Shaping a nanobody against an archaeal RelE/ParE toxin

A methionine sits on one of this target's helices, its flexible, oily side chain among leucines and isoleucines, with a beta strand nearby and charged residues around the rim. The protein is an archaeal RelE/ParE family toxin from a type II toxin-antitoxin system, and our binder is a nanobody. Every structure here is modeled, and every verdict on binding is a prediction drawn from those models rather than a measurement.

Here is the target: MRYKVFLDRKALKNLEDIESDISDSIMNRIIKLKDGFLPDLDIKKLKGYSNHYRLRIGKYRVLFQLQKDHVIIIYAILPRKKAYK

And here is the starting nanobody, numbered sequentially along its chain: QVQLVESGGGLVQPGGSLRLSCAASGFIFPNAPMNWVRQPPGKGLEWVSGITGSGNPTTYADSVEGRFTIIRDNDKKMVYLQMTSLKTEDTAVYYCAKDLGYFPFGGDGSGNFTSEGQGTQVTVSS

The predicted pose of the binder on its target:
Amino acid sequence: MRYKVFLDRKALKNLEDIESDISDSIMNRIIKLKDGFLPDLDIKKLKGYSNHYRLRIGKYRVLFQLQKDHVIIIYAILPRKKAYK
Amino acid sequence: QVQLVESGGGLVQPGGSLRLSCAASGFIFPNAPMNWVRQPPGKGLEWVSGITGSGNPTTYADSVEGRFTIIRDNDKKMVYLQMTSLKTEDTAVYYCAKDLGYFPFGGDGSGNFTSEGQGTQVTVSS
Repeated sequence: MRYKVFLDRKALKNLEDIESDISDSIMNRIIKLKDGFLPDLDIKKLKGYSNHYRLRIGKYRVLFQLQKDHVIIIYAILPRKKAYK
Repeated sequence: QVQLVESGGGLVQPGGSLRLSCAASGFIFPNAPMNWVRQPPGKGLEWVSGITGSGNPTTYADSVEGRFTIIRDNDKKMVYLQMTSLKTEDTAVYYCAKDLGYFPFGGDGSGNFTSEGQGTQVTVSS
């Protein structure tokens, strides 16, 4: 199944603050979300939220919401300590 | 005030190439993600391509990936869309756009978008 994947403005600003080689690595993992929740992606559902998830990439967490009609909105890309606030 | 001026459109045959230009003013250009959207005849706007302020990454709608290249020149405050292997389905008015509220990472280009410039007409016909 194909998903439509979007970065919102906050996630874009987060990505701009990350060193380019790490940013490229994060984007390469994000691309895979277009193919769904594949087993090789470290994805967990977030407690206390409906349809919110995080994708772990090294010390970073990609926070996203799964919306209707196979839409994924990435709303944050943060280091682990900031991802819980 | 934000001003975006598109140019470089024209009439080409299928398989042809064009390079669209967008001159930007009225905002801090290097910080702004930029996009191309298009309006095919009788249809709403669809997203075509995007580029971050740093120029990396670039993103493309499925229908144009591999054929179109988005480029920015922050010193000249310009965005370009290099189009190759043009198809009749690419016929549209093309607009550059600042900040769509989202940065699409691909997909079919559908969404609710707005445009700010006059656009430039691209017509692909035999």

At the outset, the binder's third loop, CDR3, runs beside the target's strand, with Phe103 and Phe105 making backbone hydrogen bonds to target Leu7 and Val5. Binder Asp99 and Asp108 pair with target Arg9 and Lys4. From the second loop, CDR2, Pro57 rests on that methionine, Met27.

We begin in CDR3 with Tyr102Gly, and the predicted binding verdict is unfavorable. The tyrosine lies against target Phe6, and with glycine the model cannot place the binder reliably. Losing the ring and loosening the backbone could both contribute. We keep the starting design.

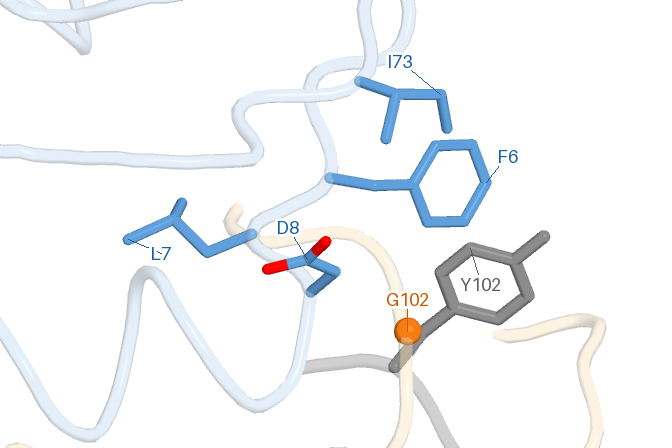
Tyr102Gly near target Phe6, Asp8 and Ile73, with the old side chain in gray, the new in orange and target residues in blue. In every panel, a dashed line is a polar contact in that particular model; the text follows the consensus of the predictions, so the two can differ.

After Pro57Ala/Asp99Ile, modeled binding moves downward. These substitutions remove both the proline touching target Met27 and the charge paired with target Arg9. No dependable arrangement emerges, so we cannot say which loss matters more, and we keep neither change.

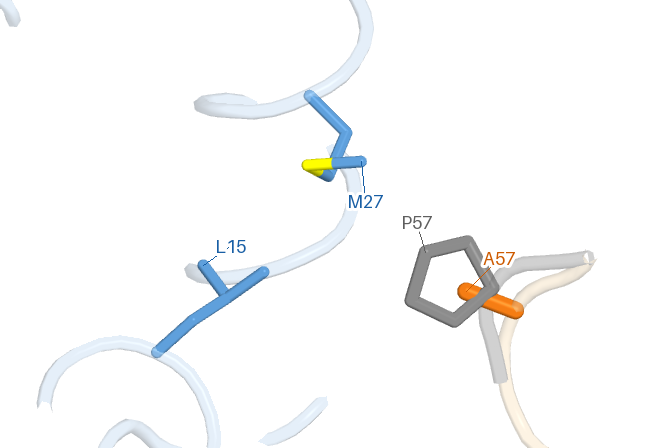
Pro57Ala laid onto the earlier design's pose, beside target Leu15 and Met27.

With Asn56Arg in CDR2, affinity will probably stay put. The asparagine only grazes target Asp24, whereas arginine forms a salt bridge with it and meets target Ser20. Neighboring residues gain contacts with target Leu15 and Glu16, but binder Phe103 loses its packing against target Leu7. The changes may cancel, and the starting design stands.

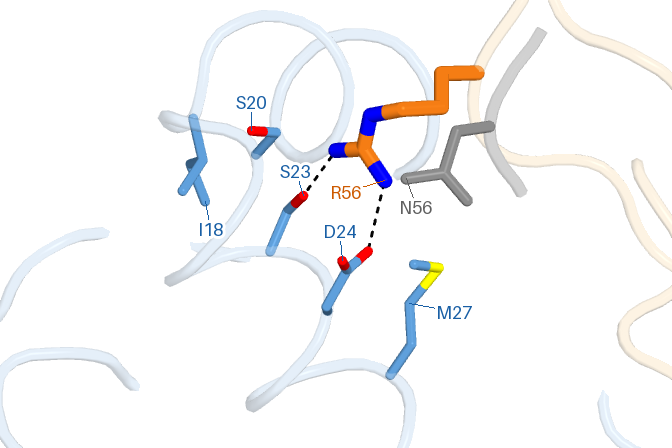
Asn56Arg near target Ser20, Ser23 and Asp24.

Now Phe105Tyr, and its predicted consequence for complex formation: a loss. The phenylalanine occupies a hydrophobic patch made of target Val5, Met27, Ile30 and Ile31. With tyrosine, the binder's placement becomes uncertain. A plausible reading is that the added hydroxyl must shed water without finding a good partner, and it is not kept.

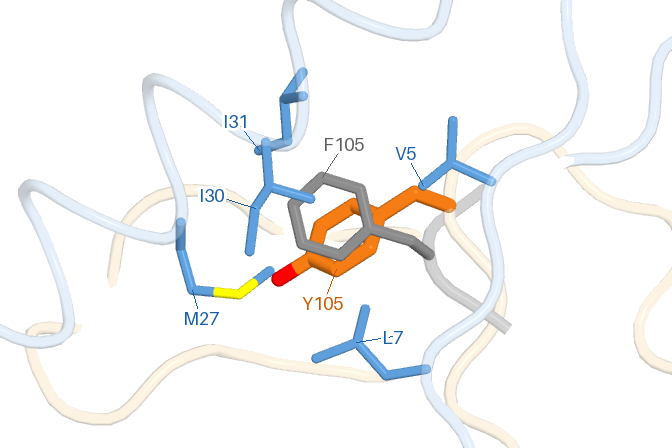
Phe105Tyr among target Val5, Met27, Ile30 and Ile31.

The computed effect of Gly101Asn/Tyr102Phe on binding is neutral. Asn101 turns a glancing contact with target Arg9 into a backbone hydrogen bond, and Phe102 touches target Asp8 as well as Phe6, but binder Phe103 no longer rests against target Leu7. The hydroxyl at 102 appears dispensable, at least in this pairing. We stay with the starting design.

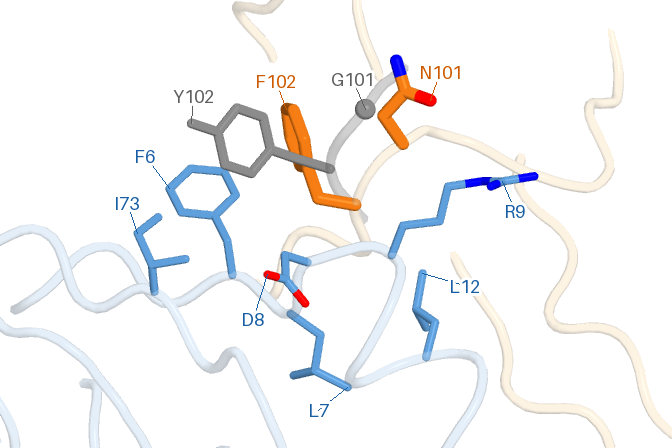
Gly101Asn/Tyr102Phe beside target Phe6, Asp8 and Arg9.

Looking at Phe105Leu, the predicted verdict is favorable. Leucine preserves the backbone hydrogen bond to target Val5 and the contacts with Val5, Met27 and Ile30, while trading Ile31 for Leu7. Elsewhere, binder Asp62 gains a salt bridge with target Arg2. The patch seems to accommodate a smaller, branched hydrocarbon more comfortably than a flat ring. This becomes the best design so far.

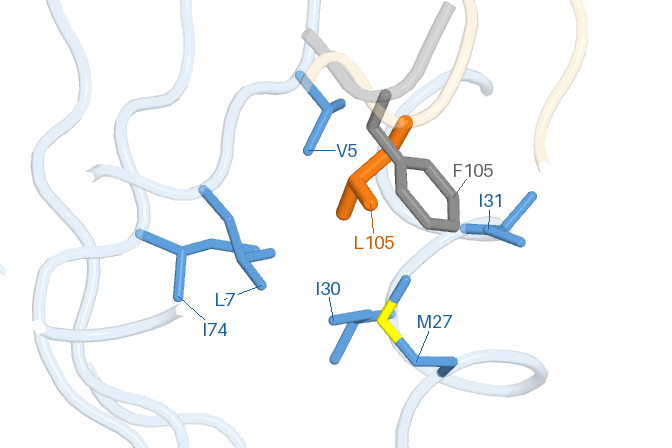
Phe105Leu among target Val5, Leu7, Met27 and Ile30.

Per the model, binding after Thr52Ser/Pro104Ser moves upward. In CDR2, Thr52 has no lasting contact, but Ser52 meets target Leu12 and hydrogen-bonds to Glu16. The backbones of binder Gly53 and Ser54 now bond to that glutamate too, while position 104 still touches target Phe6. Dropping threonine's methyl may let the loop close around the carboxylate, though the substitutions are not tested separately. Both go forward.

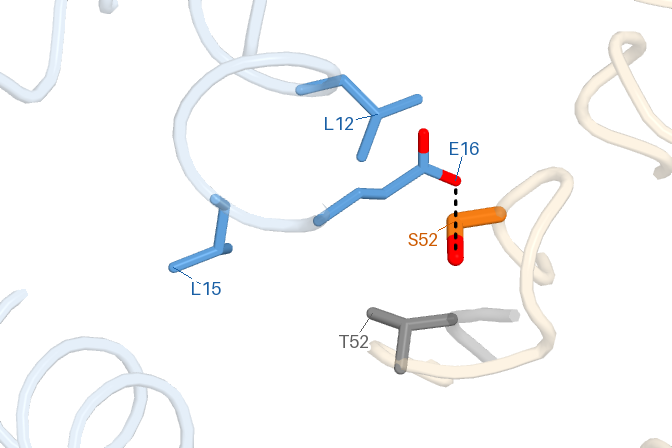
Thr52Ser beside target Leu12, Leu15 and Glu16.

With Tyr102Arg/Ser104Val, affinity is expected to decrease. By now Tyr102 spans target Phe6, Asp8 and Ile73, and arginine loses Asp8 despite carrying the opposite charge. Val104 still meets target Phe6, while binder Ser54 loses its packing against target Glu16. A ring may cover this strand better than a flexible chain, but valine could share the blame. Both are dropped.

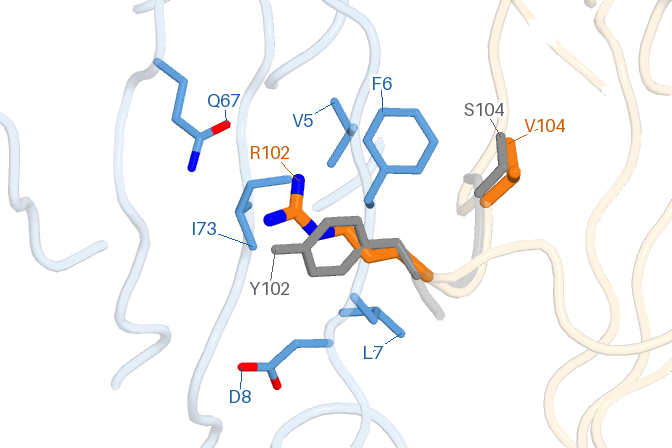
Tyr102Arg/Ser104Val near target Phe6, Asp8 and Ile73.

Take Ser110Asp, farther along CDR3, and its modeled consequence for the complex: a large loss. Serine hydrogen-bonds to target Lys4, so you might expect aspartate to make a salt bridge. Instead it scarcely reaches the lysine, and the binder shifts. The contacts do not explain why, but opposite charges alone clearly guarantee nothing. Ser110 stays.

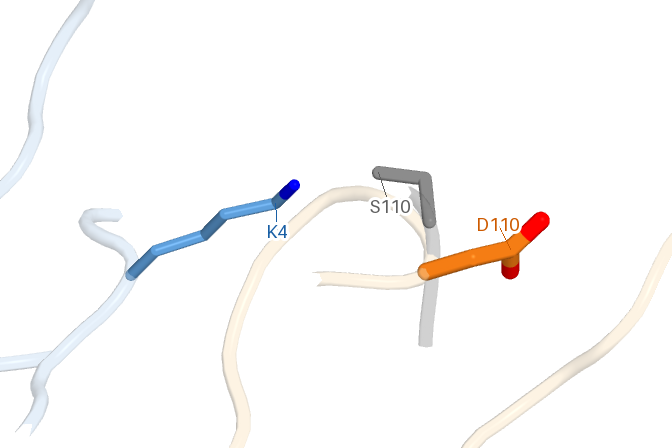
Ser110Asp beside target Lys4.

The predicted effect of Ser54Ile/Ser104Asn is detrimental. Ser54 holds target Glu16 through both backbone and side-chain hydrogen bonds, whereas isoleucine merely leans against it. Asn104 retains contact with target Phe6, but the salt bridge from binder Asp99 to target Arg9 disappears. The lost polar interactions are a likely cost, and neither substitution is retained.

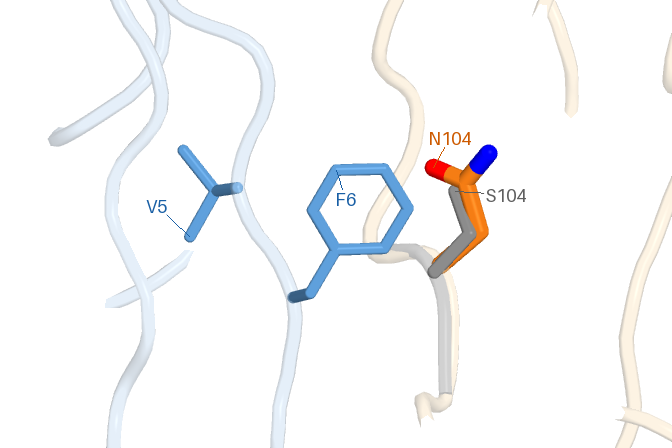
Ser104Asn beside target Val5 and Phe6.

For Pro57Phe/Leu105Phe, the computed verdict is strongly unfavorable. In the best design so far, Pro57 touches target Leu12, Leu15 and Met27, and Leu105 meets that same methionine. With both enlarged, the model finds no convincing placement. Two rings might crowd this area, though we have no reliable contacts to confirm it. The pair is set aside.

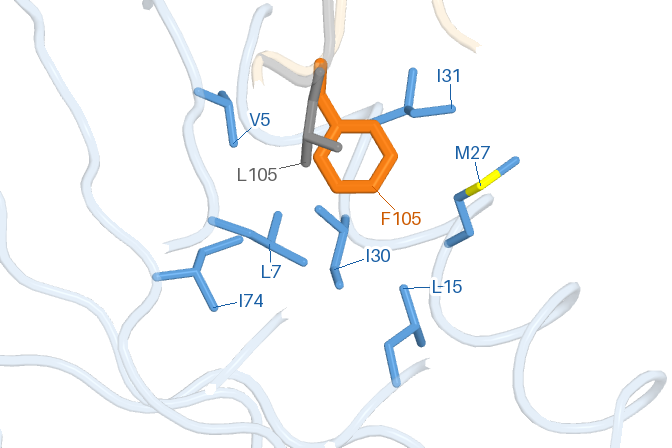
Leu105Phe among target Val5, Leu7, Leu15, Met27 and Ile30.

After Gly53Ala/Leu105Gln, modeled binding moves sharply downward. Gly53's backbone bond to target Glu16 vanishes, as do Leu105's hydrophobic contacts and its bond to target Val5. The binder sits differently, with neither new residue holding a stable contact. A polar amide probably suits the oily patch poorly, and alanine may also disturb CDR2. We keep neither.

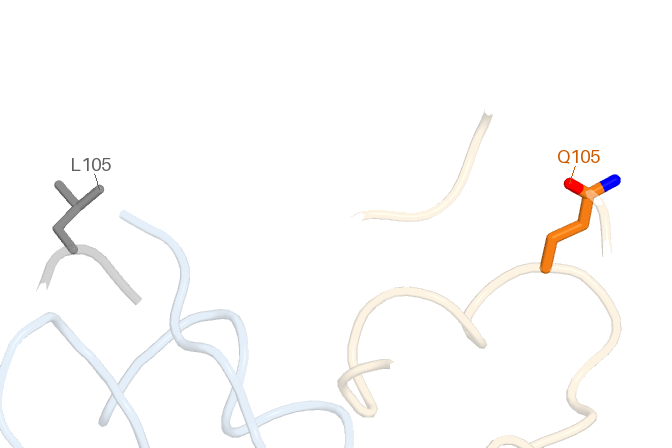
Leu105Gln with the old binder laid onto the new pose, and no target residue close enough to draw.

With Pro57Phe/Ser104Pro, affinity is expected to increase. Phe57 keeps target Leu15 and Met27, gives up Leu12, and reaches Glu16 and Ser23. The restored Pro104 touches target Phe6, as serine does, while binder Ser52 and Ser54 lose packing against target Glu16 but keep their hydrogen bonds. Broader coverage by the ring, a stiffer CDR3, or both could account for the gain. This is now the best design so far.

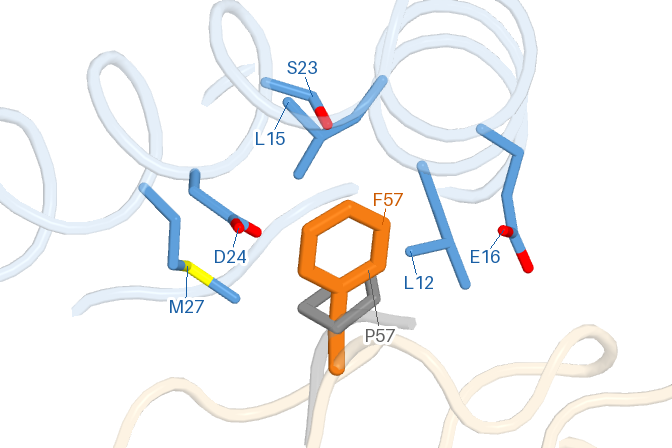
Pro57Phe near target Leu15, Glu16, Ser23 and Met27.

Next comes Ser54Tyr/Gly106Trp, and its predicted consequence: a large loss. Where glycine has no regular partner, Trp106 touches target Arg2, Tyr3, Lys4, Ile31 and Lys34 and adds a backbone bond to Val5. Yet Tyr54 gives up serine's hydrogen bonds to target Glu16, and binder Asp62 loses a salt bridge with target Lys34. The added surface apparently cannot repay those losses, so the pair is discarded.

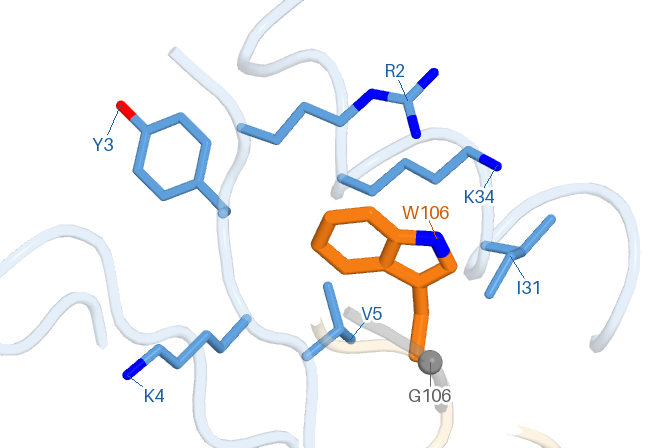
Gly106Trp among target Arg2, Tyr3, Lys4, Val5, Ile31 and Lys34.

The modeled effect of Ser52Ile is detrimental. Isoleucine contacts target Leu12 and Glu16 but has no hydroxyl to offer the glutamate. Nearby, binder Ser54 loses its side-chain bond to Glu16, and binder Phe57 and Leu105 lose touch with target Glu16 and Ile30, respectively. Together with threonine's lack of contact, this suggests that position 52 favors a small, unbranched donor. Serine stays.

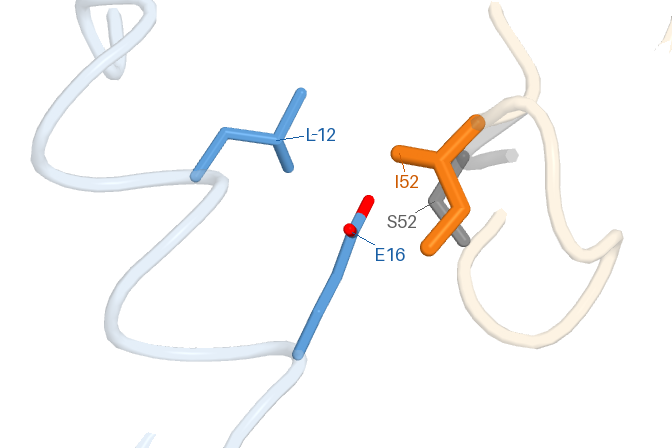
Ser52Ile beside target Leu12 and Glu16.

Looking at Ser52Ile/Leu105Phe, the predicted verdict is strongly unfavorable. Residue 52 leaves target Glu16 and only brushes Asp24 and Met27. Binder Ser54 loses a bond to Glu16, and Phe57 loses target Leu15 and Glu16. Phe105 keeps leucine's contacts and even adds target Ile31, yet the drop is larger than with Ser52Ile alone. Perhaps the ring fits at the expense of CDR2's position. Neither is carried forward.

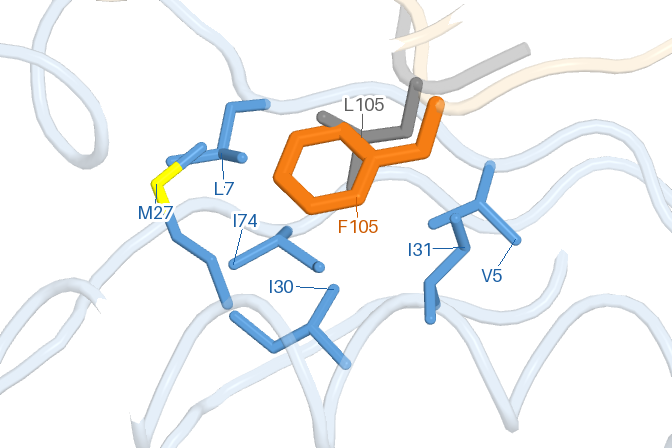
Leu105Phe among target Val5, Leu7, Met27, Ile30 and Ile31.

Per the model, binding after Asn56Arg/Leu100Ser moves upward. Asn56 only skims target Glu16, whereas arginine hydrogen-bonds to the backbones of Glu16 and Ile18, bonds to Ser23 and lies along Ser20. Leu100 has no consistent contact and Ser100 hardly meets target Arg9, but neighboring Gly101 gains a backbone bond to it. Since Asn56Arg alone is predicted to be neutral in the starting design, the gain may reflect the altered CDR2 around it, Ser100, or both. We keep the pair.

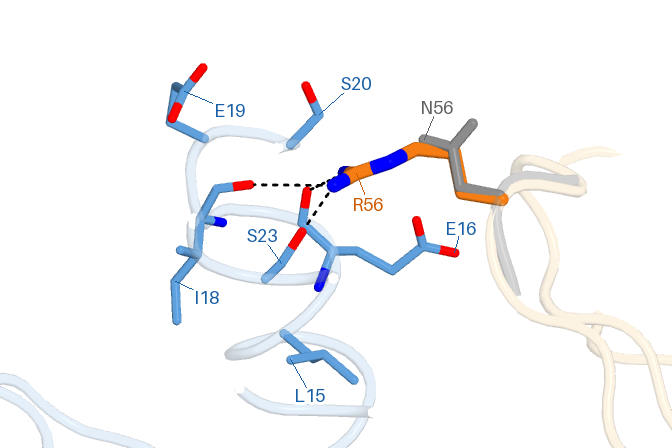
Asn56Arg near target Glu16, Ile18, Ser20 and Ser23.

That gives us the best design overall, Thr52Ser/Asn56Arg/Pro57Phe/Leu100Ser/Phe105Leu. It is predicted to bind far better than the start, and its interface is modeled with confidence.

Here is its sequence: QVQLVESGGGLVQPGGSLRLSCAASGFIFPNAPMNWVRQPPGKGLEWVSGISGSGRFTTYADSVEGRFTIIRDNDKKMVYLQMTSLKTEDTAVYYCAKDSGYFPLGGDGSGNFTSEGQGTQVTVSS

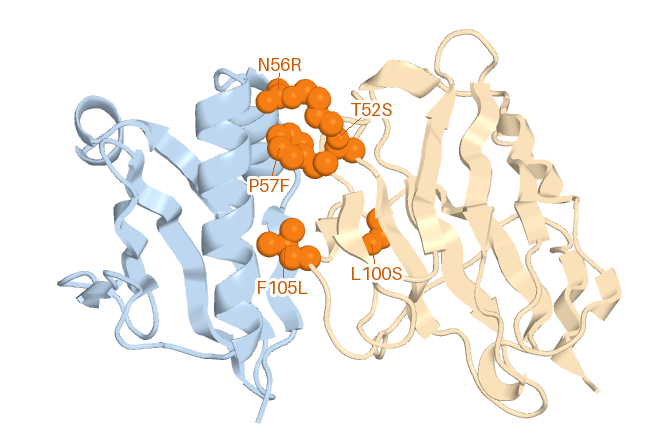
The whole final complex, with the target in pale blue, the binder in pale orange and side chains that differ from the start as orange spheres.

So what does this target want? Along its strand, the predictions favor backbone pairing from binder positions 101, 103 and 105 to target Arg9, Leu7 and Val5. They favor an aromatic ring at 102 over target Phe6, with Pro104 alongside, and leucine at 105 in the hydrophobic patch by target Met27. On the helical side, they favor the binder's small Ser52, Gly53 and Ser54 donating hydrogen bonds to target Glu16. Binder Arg56, Phe57 and Ser100 belong to the favored combination too, although each arrives with a partner substitution. At the rim, binder Asp62 pairs with target Arg2 and Lys34, Asp99 with target Arg9, and neutral Ser110 with target Lys4.

The predictions discourage aromatic or polar replacements for the binder's Leu105, removing the ring at 102, aspartate at 110, and bulky side chains at 52 or 54. Above all, they favor keeping the hydrogen bonds around target Glu16 over simply adding more contact surface.